A methionine sits on a helical face of the DUF86 domain-containing protein from Rhodocyclaceae, among nonpolar side chains bordered by charged ones. This protein is the target, and the binder is a nanobody.

Target sequence: MSSKDPNVFLAHARDCLVRVQDYAVEGETFFLRDRKTQDAIYRNLEIVGQCIKDAGVDSLRSTHPEVDWRTIADFRNVLAHAYQSVKPEMVWAIIATETPRLLDALNRILDGWKP

Starting nanobody: QVQLQESGGGLVQPGGSLTLSCAASGYTENYILGGWFRQAPGKENEGVAAIVRSGGGKTYADSVKGRFTISRDNAKDTVYLRMNSLKPEDTAIYYCASLYVDEDGGPAALYWGQGTQVTVSS

Residues are numbered sequentially along each chain, not by an antibody scheme. All structures and changes in binding are computed, and none has been checked by measurement.

At the start, the target's methionine, Met90, touches the binder's Leu33 in CDR1 and Leu110 in CDR3. The CDR2 loop makes polar contacts with the target's Asp68, Thr71, Glu98 and Arg101.

The first mutant combines Gly56Asn and Gly57Ile in CDR2 with Gly106Lys in CDR3, and modeling suggests that it loses affinity. The backbones of Gly56 and Gly57 originally hydrogen-bond to the target's Arg101 and Glu98, respectively, while Gly106 has no lasting contact. The mutant cannot be placed reliably on the target, and no single substitution can be blamed.

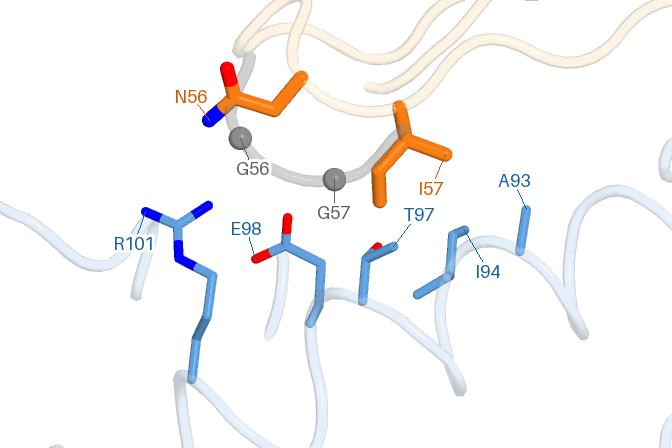
Gly57Ile and Gly56Asn, with old side chains in gray and new ones in orange, beside the target's Thr97, Glu98 and Arg101 in blue. Only one of the repeated predictions is pictured each time, with dashes for its possible hydrogen bonds; the text follows the consensus of the predictions, so the two can differ.

The Leu33Phe mutant is predicted to bind worse than the starting design. Leucine rests against the target's Met90 and Ile94, whereas phenylalanine yields no dependable model of the complex. Both are nonpolar, so the ring's size or shape may be the difficulty.

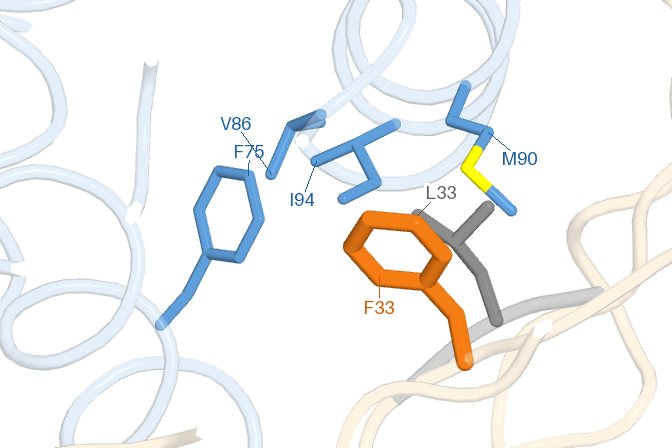
Leu33Phe with the target's Phe75, Val86, Met90 and Ile94.

After Gly34Tyr in CDR1, the binder is expected to bind about as before. Tyrosine, like glycine, only grazes the target's Met90. Elsewhere, the binder's Val101 meets the target's Asn77, and the target's Arg70 gains a salt bridge to the binder's Glu29 but also lies near its like-charged Arg53. These effects may offset one another, and the substitution is not kept.

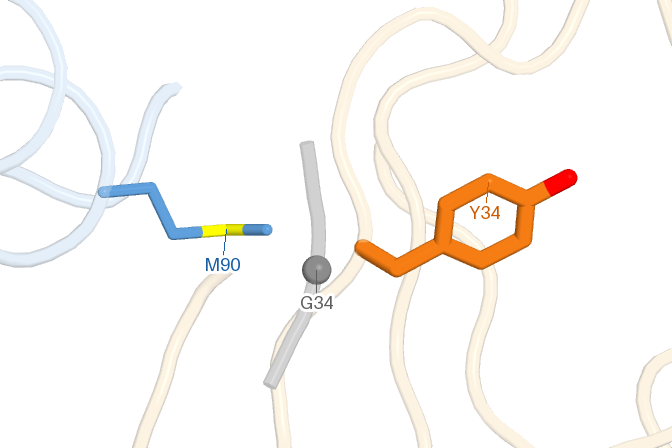
Gly34Tyr beside the target's Met90.

If Gly105Phe, Gly106Asn and Pro107Asn are made together in CDR3, predicted binding stays about the same. Where Gly105 skims the target's Asn77, Phe105 makes a backbone hydrogen bond to it and lies against the target's Arg70. A faint contact with the target's His81 passes from position 107 to 106. The binder's Leu110 reaches the target's Ser85, but Gly57 loses its bond to the target's Glu98. The new contacts bring no evident net benefit, and the starting design stands.

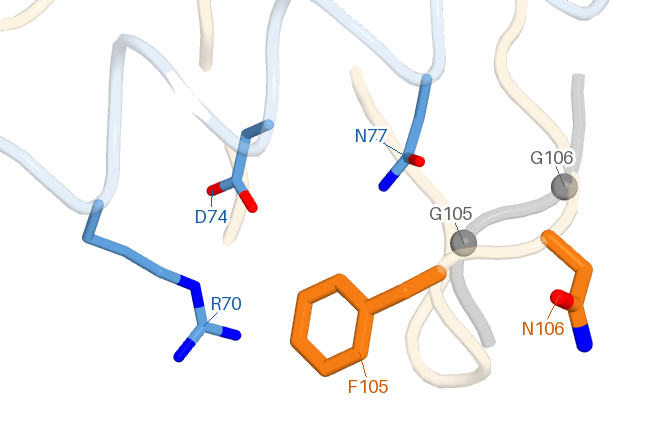
Gly105Phe and Gly106Asn with the target's Arg70, Asp74 and Asn77.

With Gly57Gln in CDR2, computed affinity worsens. Glycine offers its backbone to the target's Glu98, while the mutant has no reliable bound structure. The preceding mutant loses that bond without apparent cost, so glycine's small size or backbone freedom may matter more than the bond.

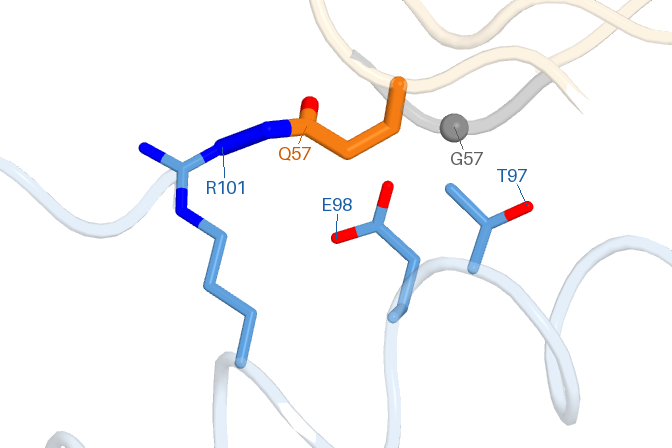
Gly57Gln near the target's Thr97, Glu98 and Arg101.

Modeling suggests that, upon Ala50Ser in CDR2, the binder loses affinity. Alanine lightly touches the target's Ala93, and the serine mutant's placement is uncertain. A hydroxyl may be costly in nonpolar surroundings, although so faint a contact explains little.

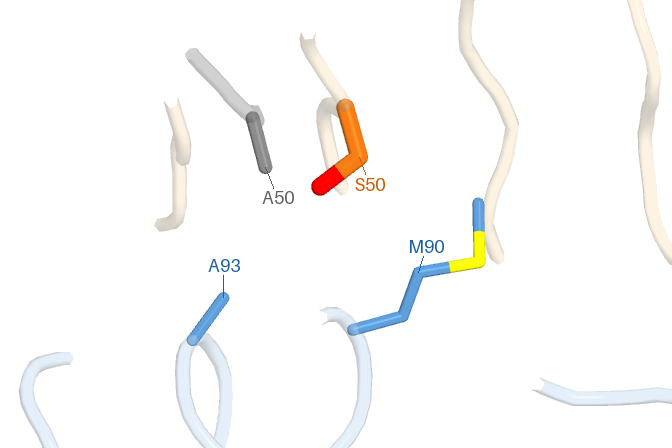
Ala50Ser with the target's Met90 and Ala93.

According to the prediction, the Pro107Val mutant binds much like the starting design. Proline brushes the target's His81, and valine finds no stable partner, suggesting that this CDR3 side chain contributes little. The binder's Ser54 gains a hydrogen bond to the target's Arg101, and its Leu110 a contact with the target's Ser85, but the substitution is not carried forward.

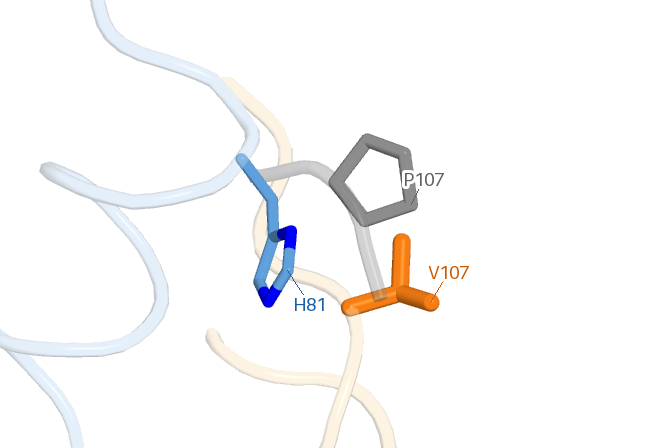
Pro107Val beside the target's His81.

After Thr59Lys in CDR2, the binder is expected to bind more loosely. Threonine sits against the target's Ala93, whereas lysine gives no trustworthy complex. A long, charged side chain may suit that small nonpolar surface poorly.

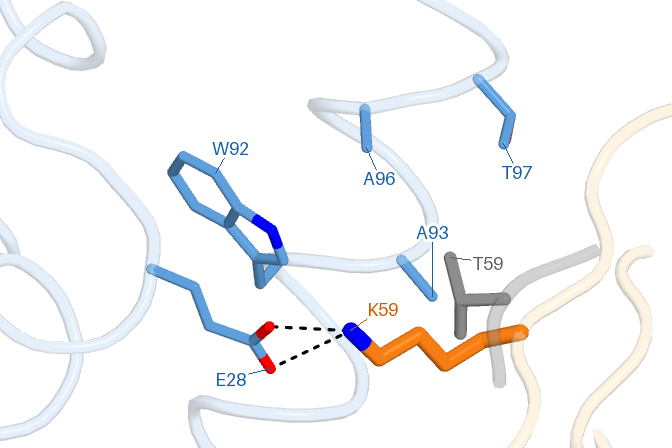
Thr59Lys with the target's Glu28, Trp92, Ala93 and Thr97.

If Gly57Trp is made, the binder is predicted to bind worse. No convincing arrangement replaces the one in which glycine bonds to the target's Glu98. Polar glutamine and aromatic tryptophan both fare poorly here, which points to limited room or a backbone shape that prefers glycine.

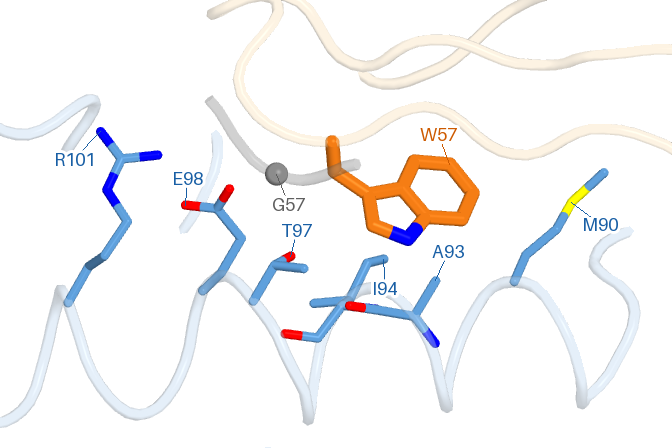
Gly57Trp with the target's Ala93, Ile94, Thr97 and Glu98.

With Gly56Arg in CDR2, computed affinity improves. Glycine's backbone hydrogen bond to the target's Arg101 gives way to a salt bridge with the target's Glu98, and the new side chain lies along Arg101. Two arginines can stack despite their like charges, and the nearby carboxylate plausibly eases the repulsion. The binder's Ile32 and Leu110 gain contacts with the target's Asp74 and Ser85, respectively, while its Gly57 gives up the bond to Glu98. This mutant becomes the best design so far.

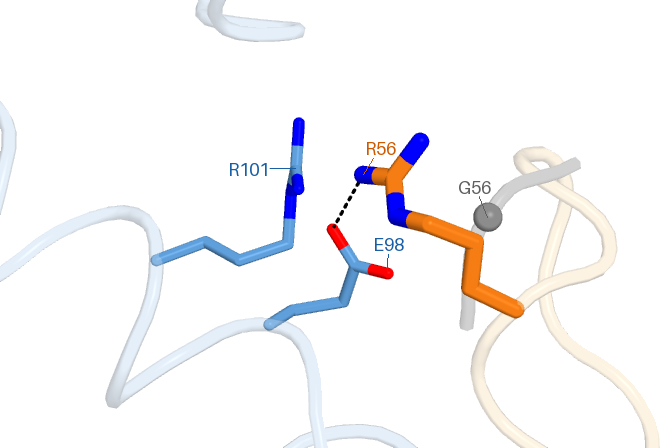
Gly56Arg with the target's Glu98 and Arg101.

Modeling suggests that adding Leu99Arg in CDR3 to this design causes a large loss of affinity. Leucine lies against the target's Val78, and the arginine mutant cannot be positioned with confidence. The probable cost is a charge forced into a nonpolar contact.

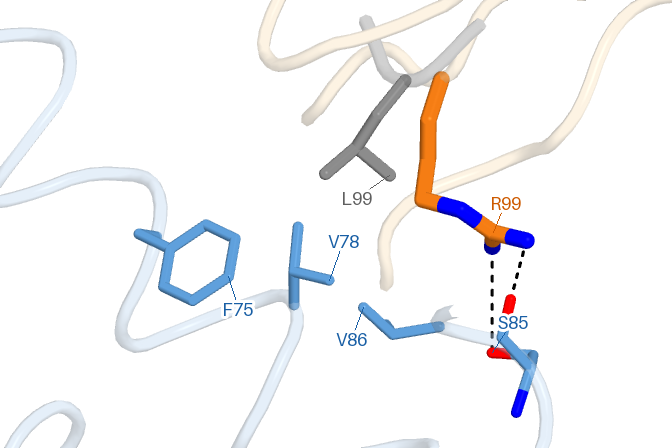
Leu99Arg with the target's Phe75, Val78, Ser85 and Val86.

The mutant combining Arg56Trp, Leu99Trp and Ala108Tyr is predicted to bind far worse than the best design so far. It removes the arginine that pairs with the target's Glu98 and enlarges two CDR3 residues that touch the target's Val78. No reliable complex emerges. Crowding and the missing salt bridge are both plausible causes, but they cannot be separated.

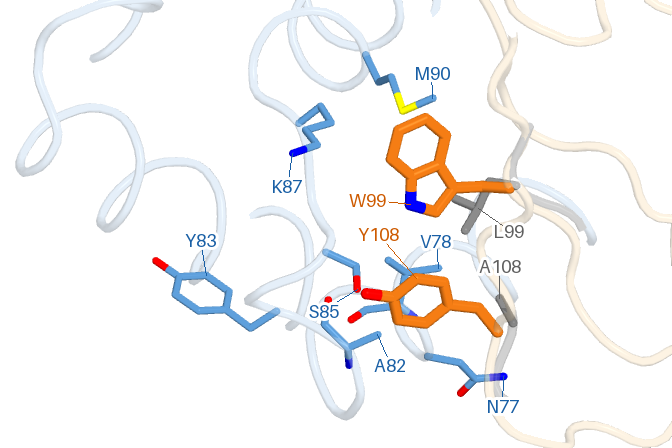
Ala108Tyr and Leu99Trp, laid onto the earlier design's pose, with the target's Asn77, Val78, Ala82 and Met90.

After Ser54Asn in CDR2, the binder is expected to bind more tightly. Serine hydrogen-bonds to the target's Glu98; asparagine keeps that bond and also touches and hydrogen-bonds to the target's Asp68. Bridging the two carboxylates with the longer amide appears to outweigh losses elsewhere, as the binder's Val52 leaves Glu98, its Arg53 loses a salt bridge to Asp68, and its Gly57 loses a backbone bond to the target's Thr97. Asn54 is kept alongside Arg56.

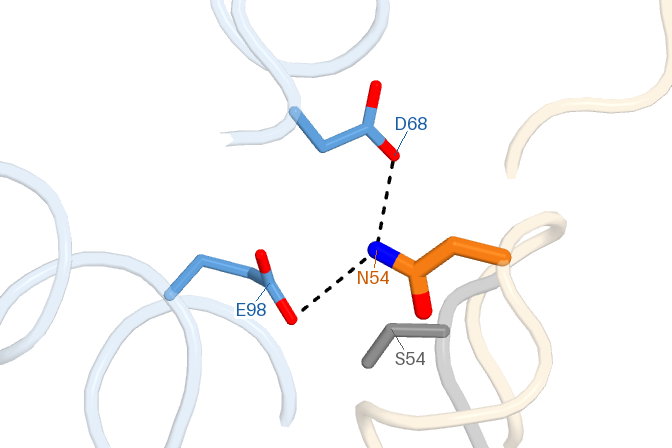
Ser54Asn with the target's Asp68 and Glu98.

If Asp102Gly is made in CDR3, the binder is predicted to bind about as well as the best design so far. Neither residue engages the target consistently, which may be why removing the charge matters little. Aspartate stays.

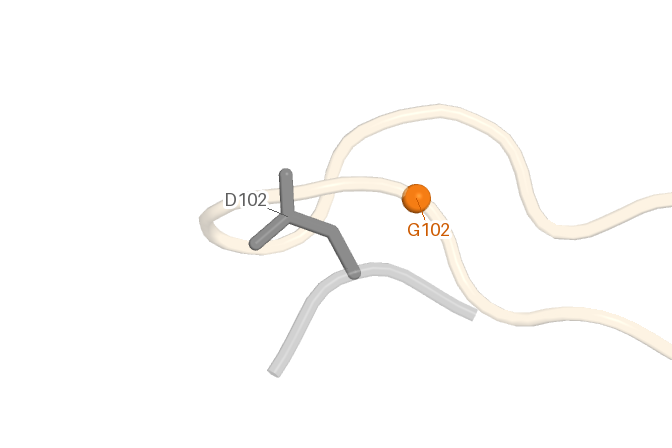
Asp102Gly, with no target residue close enough to be drawn.

With Leu33Ile in CDR1, computed affinity improves. Both isomers rest on the target's Met90, so the contacts alone do not explain the gain. Given the result with phenylalanine, the position seems sensitive to shape, and branching nearer the backbone may fit better. Ile33 joins the best design so far.

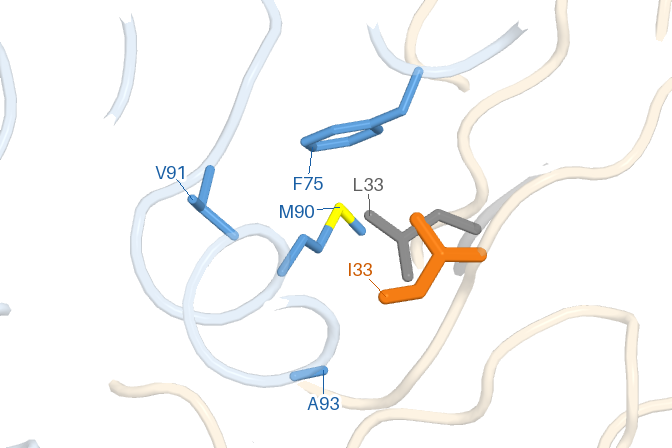
Leu33Ile with the target's Phe75, Met90, Val91 and Ala93.

Upon Thr28Ile and Ile32Leu in CDR1 together with Ala109Gly in CDR3, modeling suggests that the binder gains affinity. Position 28 has no lasting contact before or after. Leu32 keeps isoleucine's contact with the target's Asp74 and adds the neighboring Phe75. Gly109 skims the target's Ala82 and Ser85, where alanine has no steady partner, and the binder's Leu99 leaves the target's Val78. Better packing at position 32 is plausible, but no mutant isolates it. All three substitutions are kept.

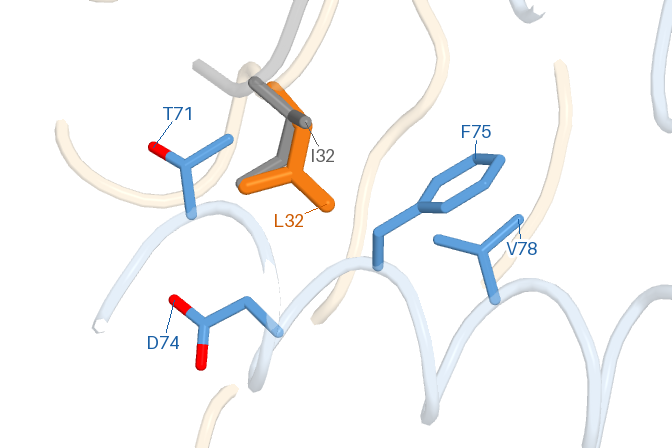
Ile32Leu with the target's Thr71, Asp74, Phe75 and Val78.

The best design overall carries Thr28Ile, Ile32Leu, Leu33Ile, Ser54Asn, Gly56Arg and Ala109Gly. It is predicted to bind far better than the starting nanobody, and its interface is modeled with confidence.

Final sequence: QVQLQESGGGLVQPGGSLTLSCAASGYIENYLIGGWFRQAPGKENEGVAAIVRNGRGKTYADSVKGRFTISRDNAKDTVYLRMNSLKPEDTAIYYCASLYVDEDGGPAGLYWGQGTQVTVSS

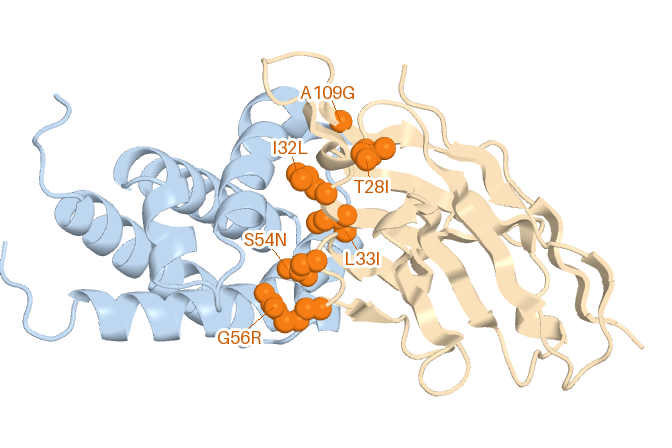
The whole final complex, with the target in pale blue, the binder in pale orange and the side chains that differ from the start as orange spheres.

Against this target, the predictions favor a closely fitted nonpolar surface around Met90, supplied by the binder's Ile33, Ala50, Leu99 and Leu110 and by Phe37 of its framework. Isoleucine is preferred to leucine at position 33, and leucine to phenylalanine. The binder's Leu32 extends this surface to the target's Phe75, its Thr59 covers the target's Trp92 and Ala93, and its Phe37, Leu110 and Trp112 lie against the target's Lys87.

At the charged border, the predictions favor hydrogen-bond donors and positive charge in CDR2: an amide at position 54 between the target's Asp68 and Glu98, and an arginine at 56 paired with Glu98, while the unchanged Arg53 meets the target's Thr71 and Asp74. They favor keeping glycine at binder position 57 and avoiding phenylalanine at 33, serine at 50, lysine at 59 and arginine at 99. The substitutions tried at positions 34, 102 and 105 to 107 make little predicted difference, even when they add contacts.